Substitutions in a minibinder against a flavobacterial toxic anion resistance protein

A phenylalanine on a helix near the C-terminus marked the binding site on the target, a toxic anion resistance protein from Flavobacteriia. It shared a nonpolar surface with isoleucines from the N-terminal helix, bordered by glutamates and lysines. All structures and binding effects described here were predicted by a model, and none is an experimental finding.

Target sequence: MAQKKSSTQSEILEISKIALQNVESNETIKSFMEALGYNSAKISEGVSILQNTRSKFDENQTLEDNKLRAYKAFEEKRLAVNALYAKDRKKARIILKDDALVIKELGLVGEVSKNYVKWLETISLFYNVLNNQPALAQQLEVVQITPAHIASQLAGIAEVESLRAARTLSDGIAQNATKIKEKAFKDLEKWMGAFFAIARIALEDEPQLLESLGKFVRS

Starting binder sequence: VYTKEELEELYRRTLRRLNRAERRRRDDDDDDDDDDDDDDDDVDDDEIRSLKFLLRMIKFFIAILR

Folding the sequences together gives this model.
Amino acid sequence: MAQKKSSTQSEILEISKIALQNVESNETIKSFMEALGYNSAKISEGVSILQNTRSKFDENQTLEDNKLRAYKAFEEKRLAVNALYAKDRKKARIILKDDALVIKELGLVGEVSKNYVKWLETISLFYNVLNNQPALAQQLEVVQITPAHIASQLAGIAEVESLRAARTLSDGIAQNATKIKEKAFKDLEKWMGAFFAIARIALEDEPQLLESLGKFVRS
Amino acid sequence: VYTKEELEELYRRTLRRLNRAERRRRDDDDDDDDDDDDDDDDVDDDEIRSLKFLLRMIKFFIAILR
């Protein structure tokens, strides 16, 4: 049931489909609509617009889901890398507390920013300095900051950057899909609006036609 | 496939959605100098357009069931 919550656009697609099916399935309605210019070719045009609109609606949903997955992948990796960095930072501050120059060189002064760019600079500085200075890194092996651990964190940082780029790309793709979908809905609504205007004329003067069409809505 | 009762309920829900969307647009007019001035300013207008169109369609079908 939760997965079946309707959106306005989903409801527009469903009701448009029913309306076009009702015209084609009732010979009396079909005859009156044909007399007003809505022959089989015209109805096929509406069906094609509806099908295209459904396609763009579904594609937009898929691309929004892909965007959500890209956001989750980035966030999970950033949190995992940062959790290990937070521990490494505490360990390094304890072991190296009496060496103010090294503390500064490793970016261990002050607090770590929540801003992504500044966070990335800080964490990258820490592991790159250790990677480039084996004697300094050796001092931290007693607290399990090994060369293998440093290499693993540098690879993790590279993955965070890659996932952020993928997330940014997914935003643009989903945004473009939304614009395409909204244009498709505008086209459908324009076509269906004219259709309903004509149907209202055809049905206004034909009480039997109204009664017959009501049966199709129920089924 | 809709019954008359289902169409009437959908009409009421859709009308409530429209009233909420129009209140949001009215309230947002005080804050419309935000960064969302691109095609995205049309998001509330697109929602309201779609809701009005859906109400027209539902009304058509309810009228048929008279």

The 66-residue binder met the target mainly through its second helix, which presented F53, L54, M57, F60, F61 and I64 to the nonpolar surface and D39, D46 and R49 to the charged border. Each step was compared with the reference, the best design up to that point.

Following S50→H and L65→N, the binder was predicted to bind less tightly than the starting design, which remained the reference. Histidine kept the serine's hydrogen bond to target E189, added hydrogen bonds to Q9 and E182, and lay against I12 and F185. At the helix end, leucine had rested on target G214 and V217, whereas asparagine only grazed G214. The lost nonpolar contact may have outweighed the gains, although neither substitution was tested alone.

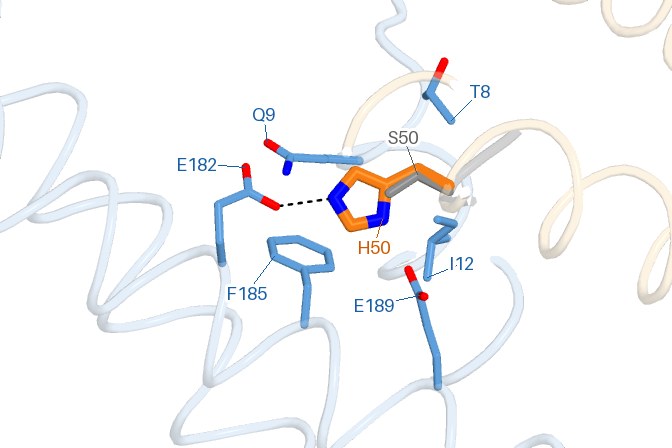
S50→H beside target Q9, I12, E182 and E189, with the old side chain gray, the new one orange and target residues blue. Here and below, any dashes link polar atoms that lie close in one sampled model; only those that persist from model to model count as bonds in the text.

The F53→N variant was dropped, with far worse predicted binding. The ring had bridged target I12 on one helix and E189 and M192 on another. Asparagine hydrogen-bonded to E189 but reached neither nonpolar residue, suggesting that a polar contact could not replace the burial of a large hydrophobic group.

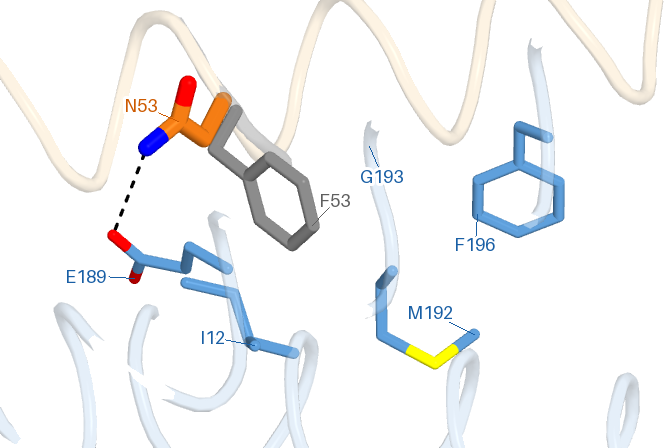
F53→N among target I12, E189 and M192.

Swapping in R17→N and R56→F gave a stronger predicted binder, which became the reference. In the first helix, R17 had formed a hydrogen bond to target T8 and a salt bridge with E11. Asparagine merely brushed target K4, and binder R13 also lost its bridge to E11. In the second helix, R56 had scarcely reached target G193, while phenylalanine settled against F196. This aromatic contact plausibly more than repaid the polar losses, but the two effects were not separated.

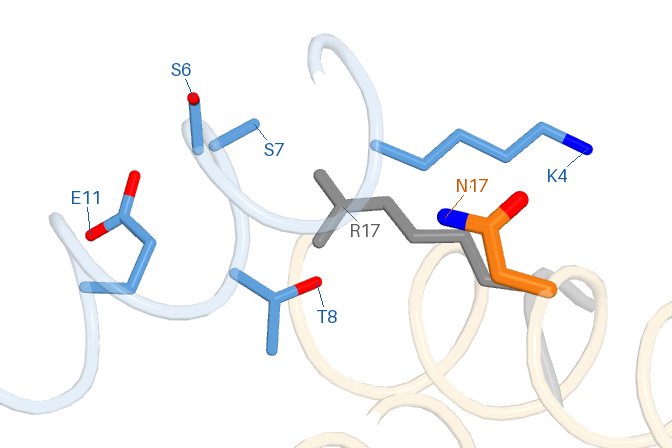
R17→N near target K4, T8 and E11.

Our model estimated that L54→W greatly diminished binding, and it was discarded. Leucine had fitted against T8, E11 and I12 on the target's N-terminal helix. With tryptophan the binder could not be placed reliably, perhaps because the indole was too large for that space.

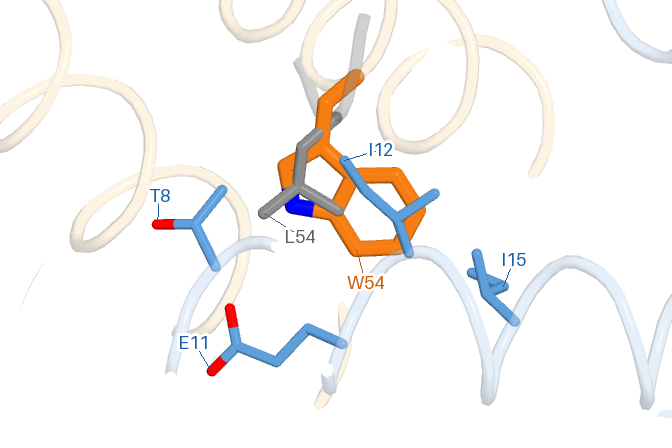
L54→W beside target T8, E11, I12 and I15.

With R20→A and R66→Q, affinity was estimated to be close to that of the reference, which was retained. Alanine removed a first-helix positive charge from near target K4, while the binder's last residue made no lasting contact in either form. Elsewhere, binder R13 regained its salt bridge with target E11, binder F61 reached V217, and binder V1 shifted from R218 to S219. These rearrangements brought no evident net benefit.

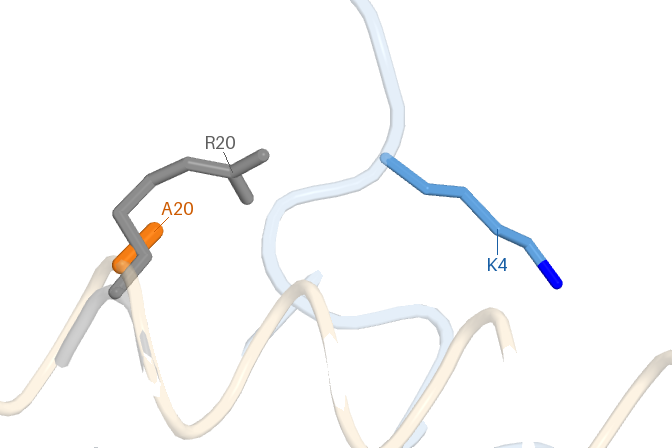
R20→A near target K4.

Following V1→G and R20→A, the binder was expected to bind about as tightly as the reference, and neither was kept. The N-terminal valine had leaned on target R218, whereas glycine only skimmed E14, I18 and R218. Alanine again removed the charge near target K4. Either both effects were small or they offset each other.

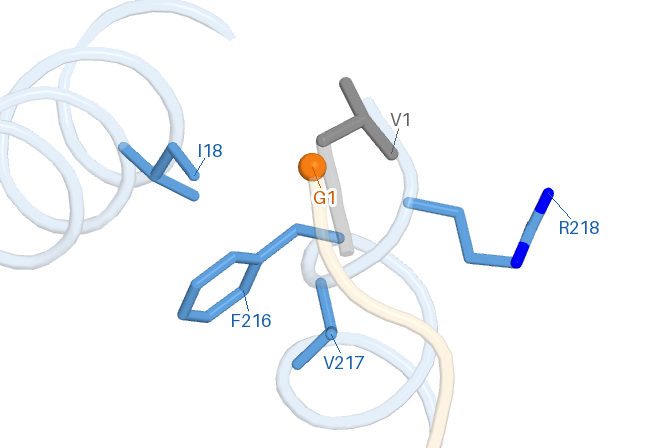
V1→G near target I18 and R218.

The variant carrying L54→D and F60→A was rejected, as its modelled binding was much worse. It gave no dependable pose. Aspartate put a negative charge where leucine had touched target E11 and I12, and alanine removed a ring that had spanned target F196, A199, R200 and L203. Charge repulsion, lost hydrophobic packing or both could have been responsible.

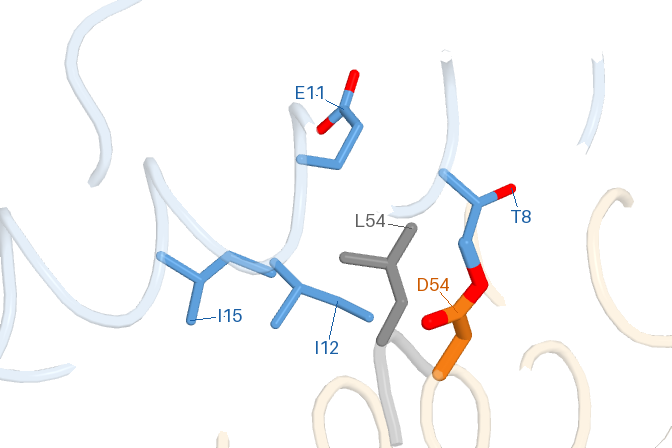
L54→D beside target T8, E11 and I12.

Introducing R49→M and F56→Y left a weaker predicted binder, so the reference stood. Arginine had formed salt bridges with target E182 and E189 and lain along K186, while the neutral methionine hardly met E189. Binder D46 also lost its packing against target E182, though binder S50 gained a hydrogen bond to E189. Since tyrosine preserved the contact with target F196, the lost salt bridges seemed the likelier cause, but a cost from the hydroxyl was not excluded.

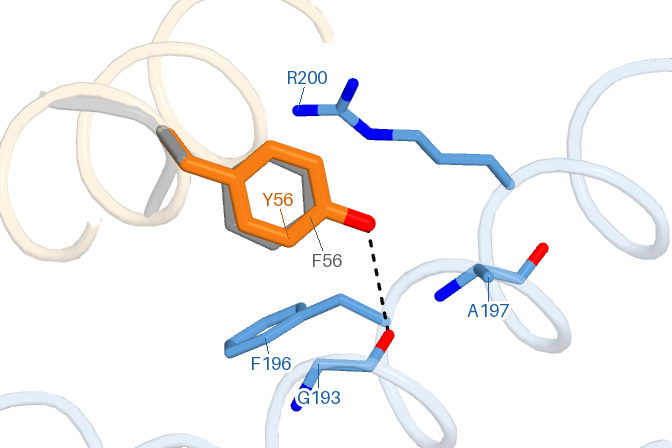
F56→Y near target G193, F196 and R200.

The model estimated that D46→N with I64→L left binding essentially unchanged, and the pair was not adopted. Asparagine stayed against target E182 without the aspartate's like charge. Leucine kept the isoleucine's contact with target L210 but lost L213. A small electrostatic gain may have balanced a small packing loss, or neither may have mattered much.

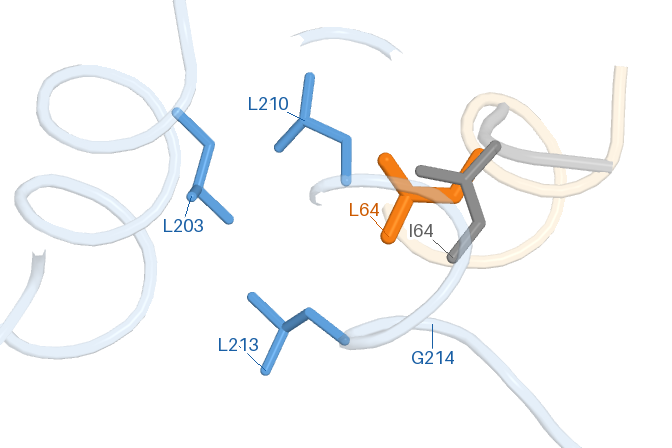
I64→L among target L203, L210 and L213.

The F53→K variant's affinity was estimated to be far below that of the reference, and it was set aside. Lysine could in principle have paired with target E189, but no trustworthy pose emerged. As with asparagine, the result suggested that target I12 and M192 needed a large nonpolar partner.

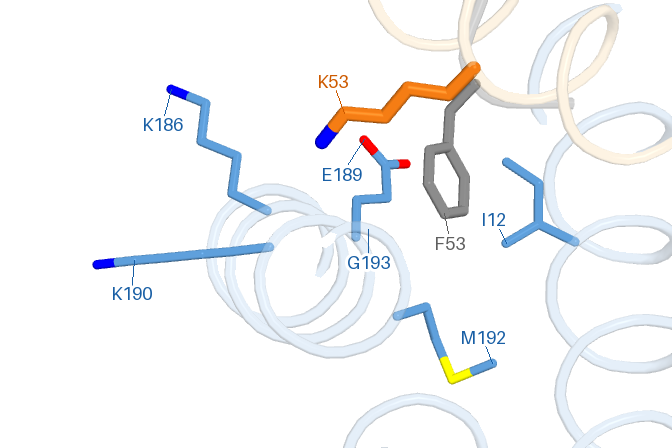
F53→K, overlaid on the reference pose, near target I12, E189 and M192.

Following F61→Y, the binder was predicted to bind more tightly and became the reference. Tyrosine remained against target I15 and F196 but gave up F216. Meanwhile binder F53 gained contact with target G193, and binder F60 with target L213. No hydrogen bond from the new hydroxyl to the target was seen. The helix may have seated slightly better, though the contacts did not fully explain the gain.

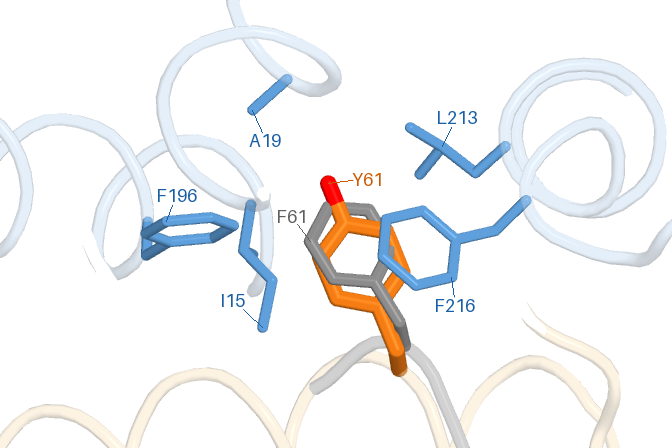
F61→Y among target I15, F196 and F216.

The variant combining M57→Q with the reversion Y61→F was dropped for worse computed binding. Glutamine retained the methionine's contacts with target I12, I15 and F196 and added a hydrogen bond to S16. The restored phenylalanine touched target F216 and V217 as well as I15 and F196. The longer contact list was no advantage, probably because the step undid the preceding gain and buried an amide among nonpolar side chains.

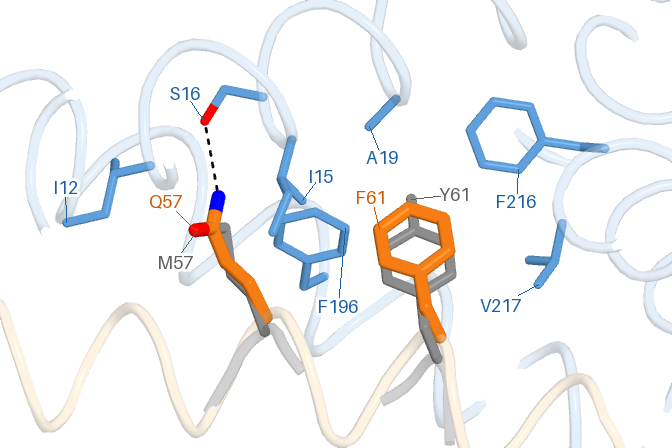
Y61→F and M57→Q near target I12, I15, S16 and F196.

Swapping in L51→Y and M57→Q produced a far weaker predicted binder, which was not kept. In the reference, L51 had rested on target T8, and M57 had sat among target I12, I15 and F196. The variant's placement was too uncertain to interpret, so this step alone could not distinguish added bulk at 51 from added polarity at 57.

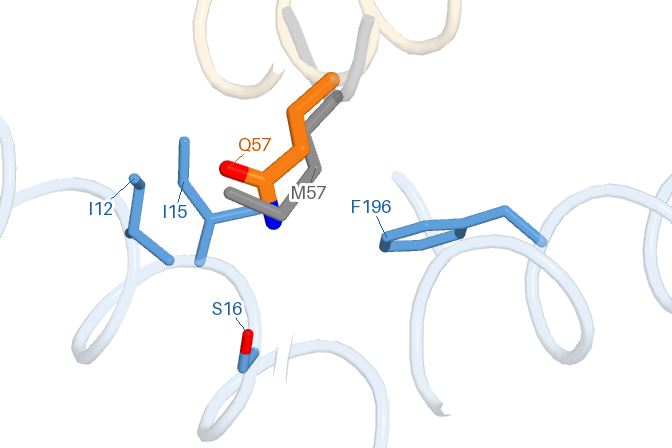
M57→Q beside target I12, I15, S16 and F196.

Our model estimated that M57→Q with L65→M sharply reduced binding, and the reference was unchanged. Again no reliable complex resulted. Methionine preserved the nonpolar character of L65, which had contacted target V217, making the glutamine the more suspect substitution.

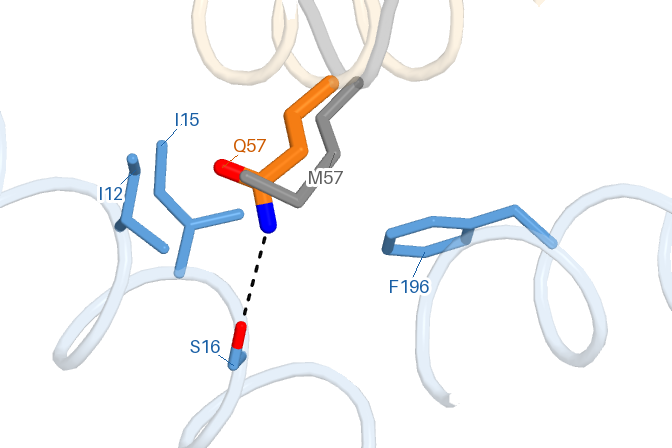
M57→Q with target I12, I15, S16 and F196.

For L51→Y alone, estimated affinity was close to that of the reference, and leucine was retained. Tyrosine lay on target T8 as leucine had, although binder F53 and F60 lost their respective contacts with target G193 and L213. Position 51 thus appeared to have room for a ring, pointing to glutamine as the main problem in the earlier pairing.

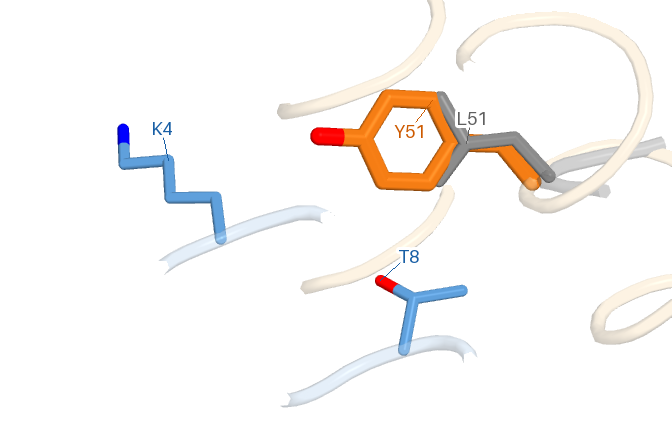
L51→Y near target K4 and T8.

Following M57→Q alone, the binder was predicted to bind far less tightly, and the substitution was rejected. The model found no convincing pose. Glutamine resembles methionine in length, but its amide is costly to remove from water, which likely made it a poor match for target I12, I15 and F196. The contacts did not explain why the loss had been milder alongside Y61→F.

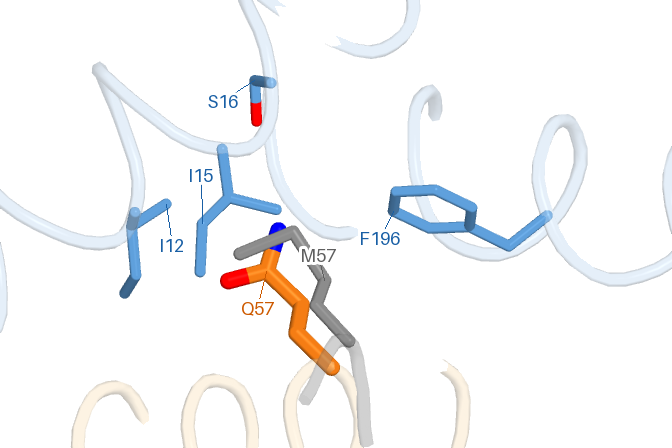
M57→Q among target I12, I15, S16 and F196.

The best design overall carried R17→N, R56→F and F61→Y. It was predicted to bind far better than the starting design, with a confidently modelled interface.

Final binder sequence: VYTKEELEELYRRTLRNLNRAERRRRDDDDDDDDDDDDDDDDVDDDEIRSLKFLLFMIKFYIAILR

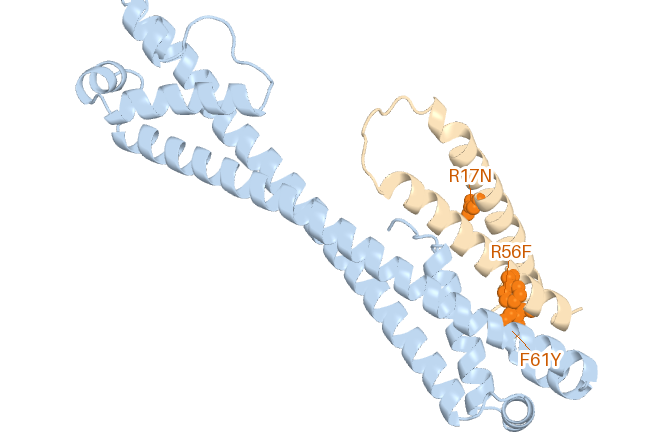
The final complex, with the target pale blue, the binder pale orange and side chains differing from the start as orange spheres.

Taken together, the predictions favored a binder helix with a continuous hydrophobic face toward target I12, I15, M192 and F196. The clearest preferences were phenylalanine at binder position 53, leucine at 54, methionine at 57 and tyrosine over phenylalanine at 61. Paired substitutions gave less direct support for phenylalanines at 56 and 60, a nonpolar residue at 65, and arginine at 49 to pair with target E182 and E189. The binder's termini and positions 20, 46, 51 and 64 tolerated the substitutions tried. The changes to avoid, by these predictions, were polar or charged side chains at 53, an amide at 57, and a bulky ring or probably an acid at 54. New hydrogen bonds did not appear to compensate for disrupting this hydrophobic face.